# Minibinder variants against GrpE

The target is the bacterial protein GrpE.

Target sequence: MTNDENFEIEAAEGKSQEPATDAEDLVAILKERLEMIVAEREALKADFLVTQADFANTRRRIEQKAKDDQKFASQRLITELIPVLDNFERTIRYIEGGVTAEQMLEGIQAVEKQLFGILQKQGVGRISPLGQEFDPERHEAIAIAKSDQPDDTVIEVLETGYTLSDRVVRPARVKVAG

Starting binder, 74 residues: SDRDRGRSRDERERDRREREENRLIFEILRNAILRIANRILRPAREKGLLSEPITRLVNRIARVMIDVLRIRLL

Predicted structure:
């Protein structure tokens, strides 16, 4: 139990004659602020619950469809992403219990590792072409800079790209020598 | 395509319904991913020097999941 309920004002001092008026004003201000905070918290909870319900229903549909449709390998990938989303959501509950910045980063890095482990097994490749020749089918050049590397060499990867079964999902965004 | 030209009205209608269902599933999953990411990002703003690395990591995870879902469903 917290000590918030034990607020007391000592009236033995010469300024004690105003504590009731000041306390009434302070209580009214705090009550209004509490009501605002409670309303905001309830709105956030409601929004979270709606999102959770939608996700749960969608998860159930996807898992059932994956069981019934073994002909389509792509459904397996989507079904394997569900545990990643579950761990993302678990991280929210963990964070709400209070964590250090390092603990938060470490937990989210674990989620990323899980995600890419699943993606790699399902044929997702990364495009990180540092030091390679620029390829307009797989890379997007967003800057050209002078360098001691040959012209059209990728000298910096600003965003990693991805393939799925040899199809480019997102090109790598790169800086090239020129 | 040649495939579309040789298909019956019932096959084209089934394909349309499947595409519409996949778009709905994609939007639900996209919204769930973004919602979860934003709930993590809110407390991440208060993590000092690690706030920006954490934010970039969360956004990267969310974007990768959404991009993969887009390719597979759409």
């Amino acid at each position: 139990m917290t000590n918030d309920e034990n607020f007391e004002i000592e009236a033995a001092e010469g300024k004690s004659q105003e504590p009731a008026t000041d306390a009434e004003d302070l209580v009214a201000i705090l009550k209004e602020r509490l009501e605002m905070i409670v309303a905001e918290r309830e709105a956030l909870k409601a929004d979270f619950l709606v999102t959770q319900a939608d996700f749960a229903n969608t998860r159930r549909r996807i898992e059932q469809k994956a069981k019934d449709d073994q002909k389509f390998a792509s459904q397996r990938l989507i079904t394997e992403l569900i545990p990643v989303l579950d761990n993302f959501e678990r991280t929210i509950r963990y964070i709400e219990g209070g964590v250090t910045a390092e603990q938060m980063l470490e937990g989210i890095q674990a989620v990323e590792k899980q995600l890419f482990g699943i993606l790699q097994k399902q044929g997702v490749g990364r495009i990180s072409p540092l030091g390679q020749e620029f390829d307009p089918e797989r890379h997007e050049a967003i800057a050209i800079a002078k360098s001691d590397q040959p012209d059209d060499t990728v000298i910096e990867v600003l965003e990693t790209g991805y393939t799925l079964s040899d199809r480019v999902v997102r090109p790598a965004r790169v800086k090239v020598a020129g | 395509s040649d495939r579309d030209r040789g298909r019956s009205r019932d096959e084209r209608e089934r394909d349309r319904r499947e595409r519409e269902e996949n778009r709905l599933i994609f939007e639900i999953l996209r919204n769930a991913i973004l919602r979860i990411a934003n709930r993590i990002l809110r407390p991440a703003r208060e993590k000092g020097l690690l706030s920006e690395p954490i934010t970039r990591l969360v956004n990267r995870i969310a974007r990768v999941m959404i991009d993969v879902l887009r390719i597979r469903l759409l």

All structures and binding outcomes here are computational predictions, and none has been measured.

## The hydrophobic face and its rim

Swapping in I36V leaves the binder a weaker predicted binder of GrpE. In the binder's first helix, I36 lies against target F88, E89 and I92. Valine, one carbon shorter, keeps F88 and I92 but trades E89 for L85, while binder M65 loses touch with F88. The smaller side chain may fill this patch less well here. The starting binder remains the parent sequence, the best design so far and the basis for the next variant.

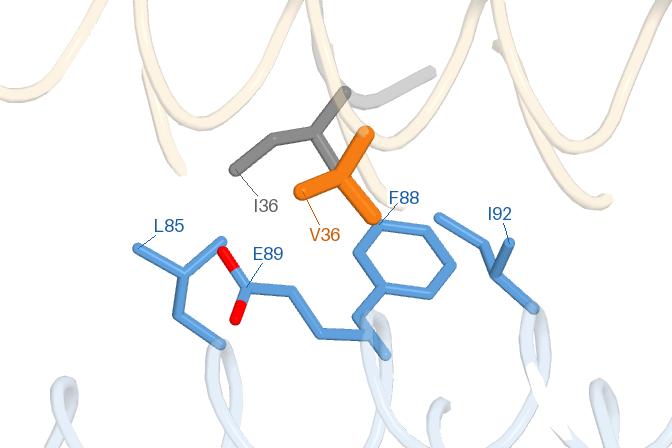
I36V beside target L85, F88, E89 and I92, with the old side chain in gray, the new one in orange and target residues in blue. Dashes in these pictures mark polar contacts in a single prediction; some don't hold up in repeat predictions, and the text doesn't count them.

Introduced into the parent sequence, I28K+I61Y+I71W produces a large loss in predicted binding. I28, in the first helix, rests on target D54 and T58. In the second helix, I61 meets target F88, V111 and E112, and I71 meets L164 and V169. The variant cannot be placed reliably on GrpE. The added charge or either bulky ring could disturb the fit, and their effects cannot be separated. All three edits are dropped.

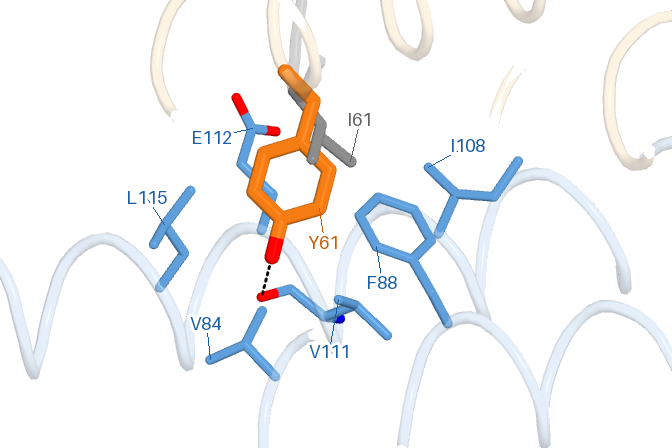
I61Y with target V84, F88, I108, V111, E112 and L115.

When I54E is modeled, the complex is strongly destabilized. I54, early in the binder's second helix, sits against target M104 and L105, and with glutamate there no dependable binding mode emerges. These nonpolar neighbors offer a carboxylate nothing in exchange for the water it would shed, which probably explains the loss. I54 stays.

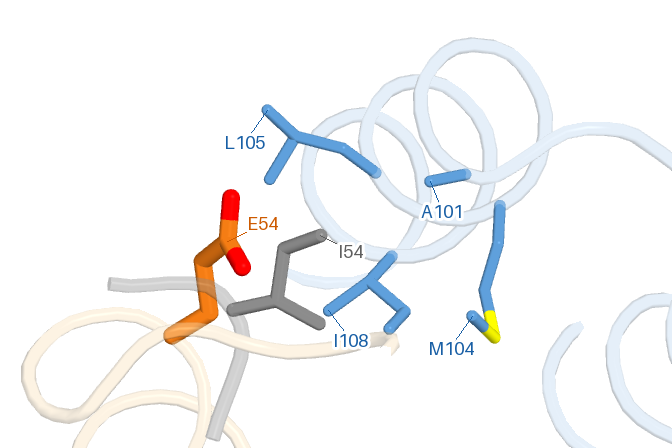
I54E with target A101, M104, L105 and I108.

What R39I does to predicted binding is weaken it sharply. R39, in the first helix, lies along target F48 and I92 and forms a salt bridge with E96. Arginine suits such a boundary, with a hydrocarbon stem for nonpolar neighbors and a charged tip for the acid. The isoleucine variant has no trustworthy placement, plausibly because it gives up both reach and charge. R39 is kept.

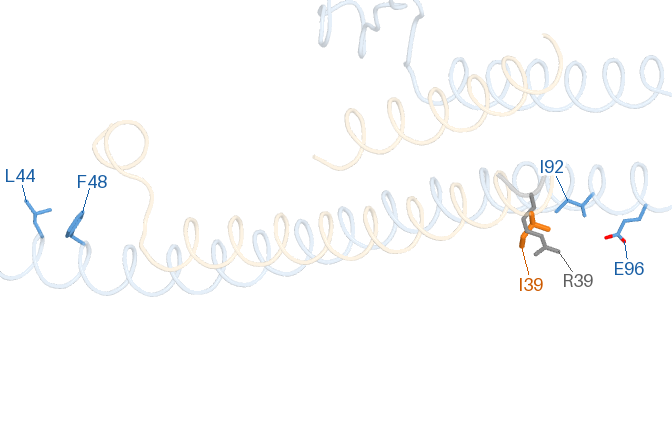
R39I with target L44, F48, I92 and E96.

V68W is flagged as probably much looser than the parent sequence. V68, late in the second helix, fits against target L77 and L119. Tryptophan is also hydrophobic, yet the model cannot settle on a complex. The likely difficulty is shape, since a rigid double ring needs far more room than valine. The edit is discarded.

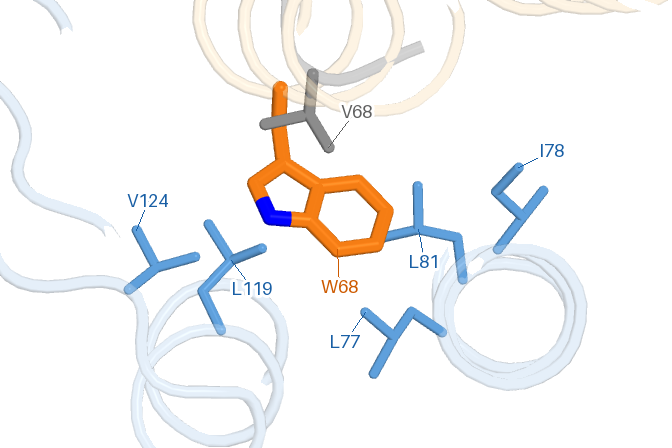
V68W with target L77, I78, L81, L119 and V124.

For R35L, predicted affinity declines from the parent sequence. R35, in the first helix, leans on target T51 and hydrogen-bonds to it. Leucine still touches T51 and adds F48, but its side chain cannot form a hydrogen bond. Elsewhere, binder L49 gains target T100, and binder R63 loses its salt bridge with target E159. The new contacts apparently do not repay the lost polar ones, so R35 stays.

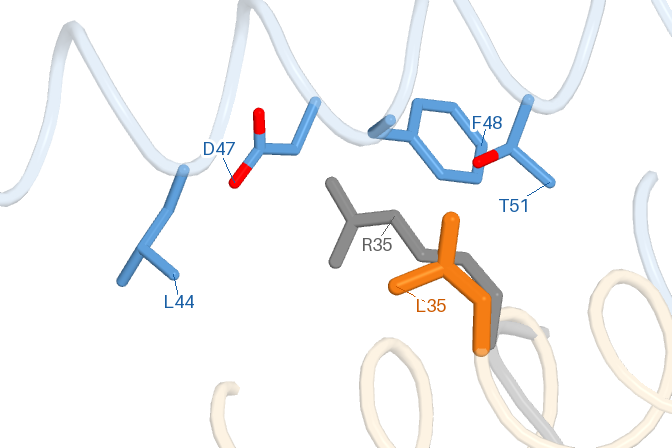
R35L with target L44, D47, F48 and T51.

## Along the second helix

Swapping in M65K leaves a far weaker predicted binder. M65 reaches a nonpolar cluster made of target L85, F88 and L115. Lysine is similarly long and flexible, but the variant finds no convincing position on GrpE. The likely cost is burying a positive charge among residues that cannot pair with it. M65 is retained.

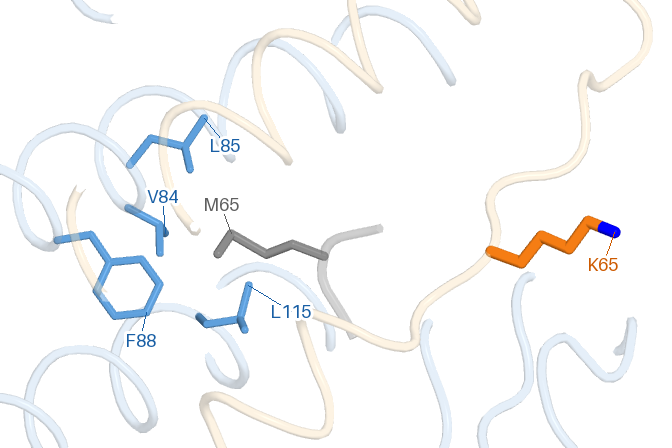
M65K with target V84, L85, F88 and L115, the variant laid onto the earlier design's pose.

Introduced into the parent sequence, D67E produces a loss in predicted binding. Binder D67 only grazes target V169 and R170. Glutamate keeps the charge and adds one methylene, yet the placement of the complex becomes uncertain. Such faint starting contacts do not explain the result. D67 stays.

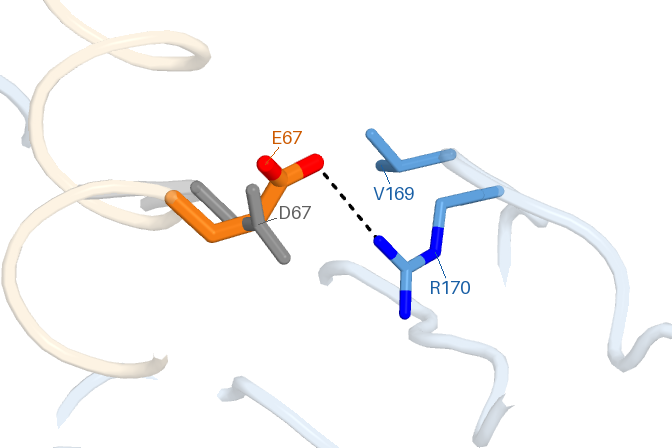
D67E with target V169 and R170.

When P53K+L57P+V64E is modeled, the complex is severely destabilized. Binder P53 has no lasting contact with GrpE, L57 lies on target I108, Q109 and E112, and V64 meets L115, F116 and Y162. No reliable arrangement is found for the variant. Proline within a helix removes a backbone hydrogen bond, and glutamate at 64 would face largely nonpolar side chains. Either could be responsible, but this variant isolates none of its edits. The parent sequence is unchanged.

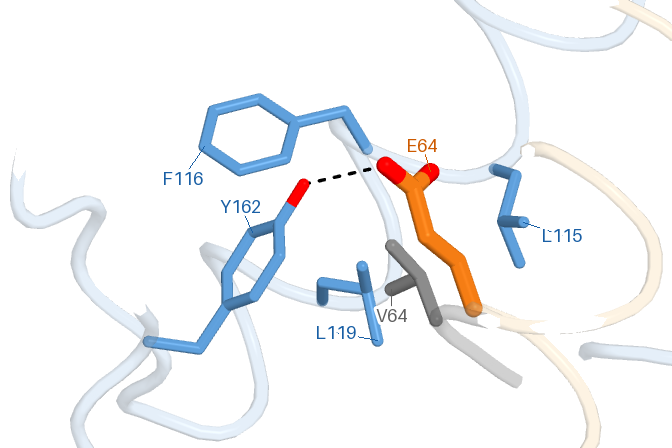
V64E with target L115, F116, L119 and Y162.

## The ends of the helices and the shared hydrophobic patch

What R9P+I36V+R72M does to predicted binding is strengthen it. Binder position 9 makes no persistent target contact as arginine or proline. V36 keeps target F88 and E89 and exchanges I92 for L85. M72, near the binder's C-terminus, touches the same target residues as R72 did: S74, L77, I78 and L164. Binder I25 also gains target T58, binder L49 gains V99 and T100, and binder M65 loses F88.

An uncharged methionine may suit the mostly nonpolar surroundings of position 72 better than arginine. Since I36V alone is unfavorable, the gain presumably comes from the other edits or from the combination, and no single edit can be credited. All three enter the parent sequence.

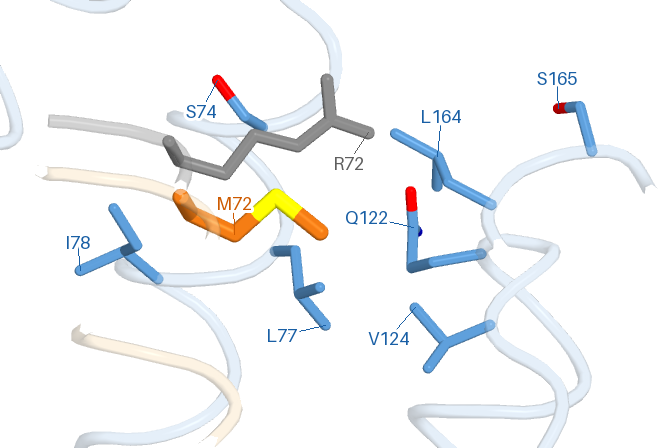
R72M with target S74, L77, I78, L164 and nearby residues.

P53K is flagged as probably tighter than the parent sequence. At the start of the second helix, proline stays clear of the target, whereas lysine reaches target L105, presumably with its hydrocarbon stem while its charge remains in water. The first helix also adjusts: binder V36 regains target I92, P43 gains I95, and R39 moves its salt bridge from E89 to E96. Binder A44 loses target M104, and L49 loses V99.

The benefit could come from the new contact or from this resettling. It also suggests that P53K was not the cause of the loss in P53K+L57P+V64E, although the parent sequence differs. K53 is carried forward.

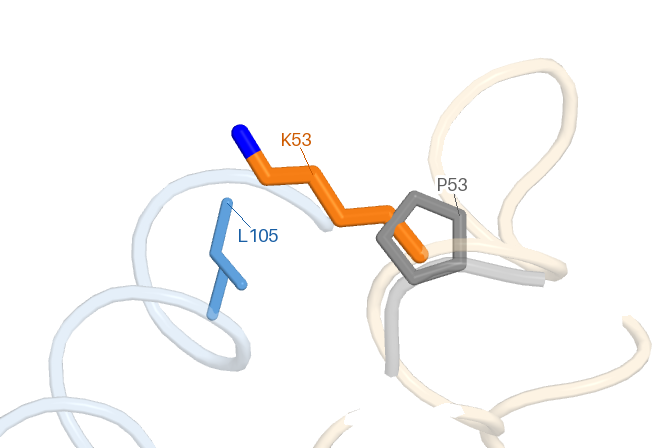
P53K with target L105.

For L29I+V58A+V68T, predicted affinity falls far below the parent sequence. Binder L29 only brushes target I78, and isoleucine loses even that. V58 sits against target F88 and I108, which alanine can scarcely reach. T68 keeps target L77 and L119 but loses valine's contact with L81. Binder P43 and K47 also come away from target M104, and K47 loses its hydrogen bond to the backbone of target V99.

A cavity at 58 and a hydroxyl among leucines at 68 are both plausible costs, though their shares are unknown. None of the edits is kept.

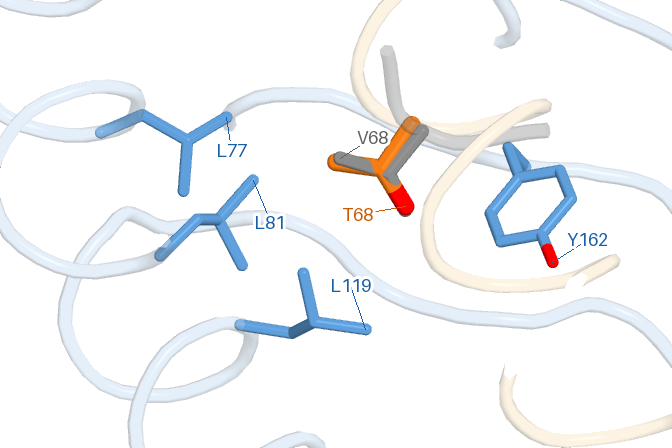
V68T with target L77, L81, L119 and Y162.

Swapping in V68P leaves the binder much weaker in the prediction. Binder V68 contacts target L77, L81 and L119, and the proline variant yields no credible bound structure. Proline probably distorts the helix that presents this side chain. Taken with the tryptophan and threonine variants, this suggests a site suited to a compact, nonpolar residue on an intact helix. V68 stays.

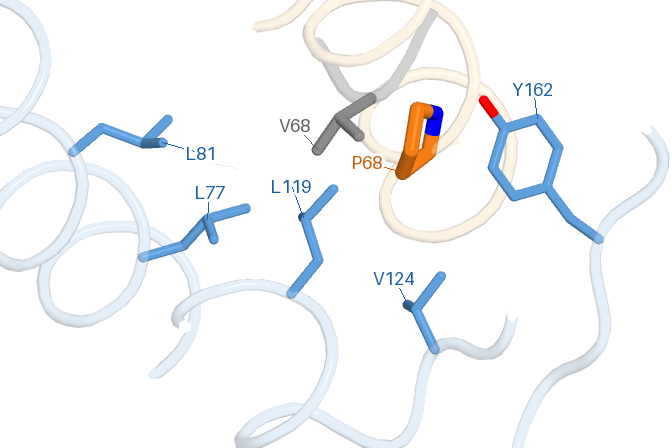
V68P with target L77, L81, L119, V124 and Y162.

Introduced into the parent sequence, R7E produces no net change in predicted binding. Position 7 lies in a loop near the binder's N-terminus, and neither side chain holds a contact with GrpE. That probably explains why reversing the charge matters so little. The parent sequence keeps R7.

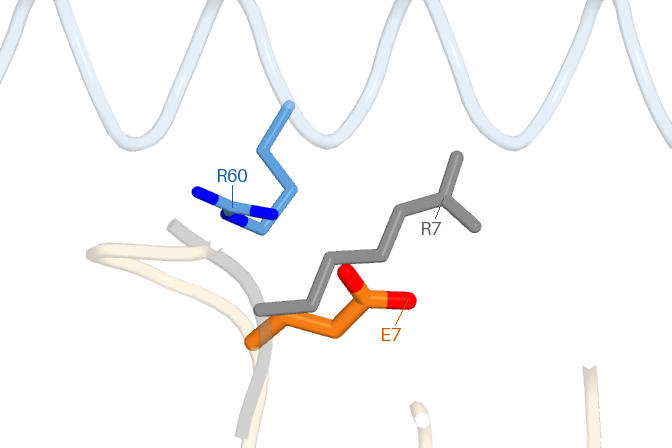
R7E with target R60, the old binder laid onto the new pose.

When P43V is modeled, the complex is stabilized. P43, late in the first helix, touches target I95 and M104, while valine touches only I95. Around it, binder A44 picks up target M104, K47 gains E96, and L49 gains A101. Binder V36 loses target I92, I40 loses I95, and K47 gives up its hydrogen bond to the V99 backbone.

These exchanges do not clearly explain the gain. Valine restores a backbone NH, which may let the helix sit more comfortably while keeping a nonpolar group against target I95. V43 joins the parent sequence.

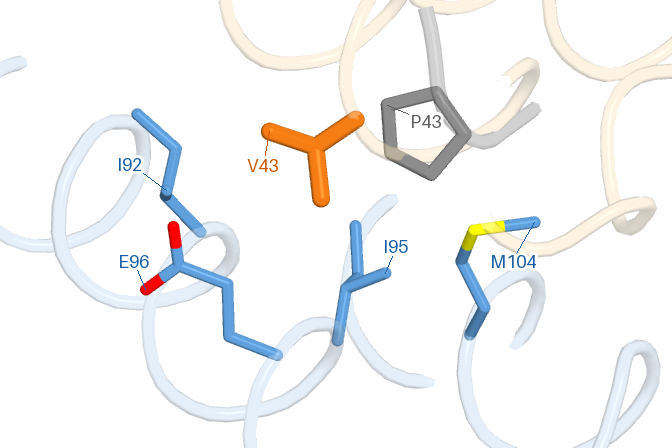
P43V with target I92, I95, E96 and M104.

What I61V does to predicted binding is leave it about as it is. In the middle of the second helix, valine keeps isoleucine's contacts with target F88 and E112 but no longer reaches V111. Binder M65 regains target F88, while binder I54 loses L105 and I108. The interface seems able to absorb this small trim by repacking. I61 is retained.

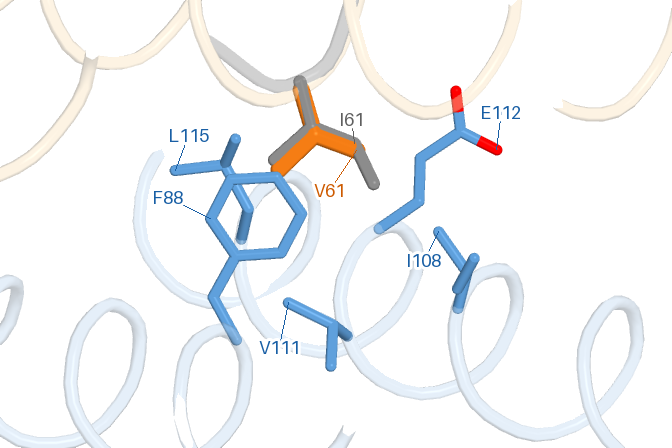
I61V with target F88, I108, V111, E112 and L115.

## The resulting complex

The best design overall carries R9P+I36V+P43V+P53K+R72M. It is predicted to bind far better than the starting binder, and its interface is modeled with confidence.

Final sequence: SDRDRGRSPDERERDRREREENRLIFEILRNAILRVANRILRVAREKGLLSEKITRLVNRIARVMIDVLRIMLL

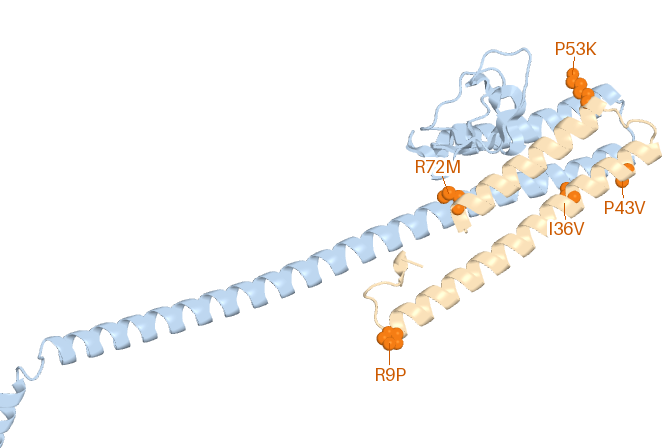
The whole final complex, with the target in pale blue, the binder in pale orange and side chains that differ from the start as orange spheres.

## What GrpE wants from a binder

The predictions favor two helices presenting aliphatic side chains to the target's hydrophobic face. Binder V36, A37, I40, V58 and I61 surround target F88. Binder I54 and L57 cover the stretch from target M104 to E112, while V64, M65, V68 and L69 meet the leucine-rich surface around target L77, L81, L85 and L115. Positions 54 and 65 favor uncharged, hydrophobic residues, 68 favors valine, and 61 accepts isoleucine or valine.

At the rim, the predictions favor polar residues with suitable reach. Binder R39 pairs with target E96, and binder R60 with E112. Binder D67, preferred over glutamate, ends up forming a salt bridge with target R170 and a hydrogen bond with Y162. Arginine is preferred to leucine at 35, although its contact with target T51 does not persist in the final model. Valine at 43 and lysine at 53 each improve on proline, while M72 is supported only as part of a combination.

The changes to avoid, by these predictions, are charges within the hydrophobic face, a bulky ring or proline at 68, and nonpolar replacements for the arginines at 35 and 39.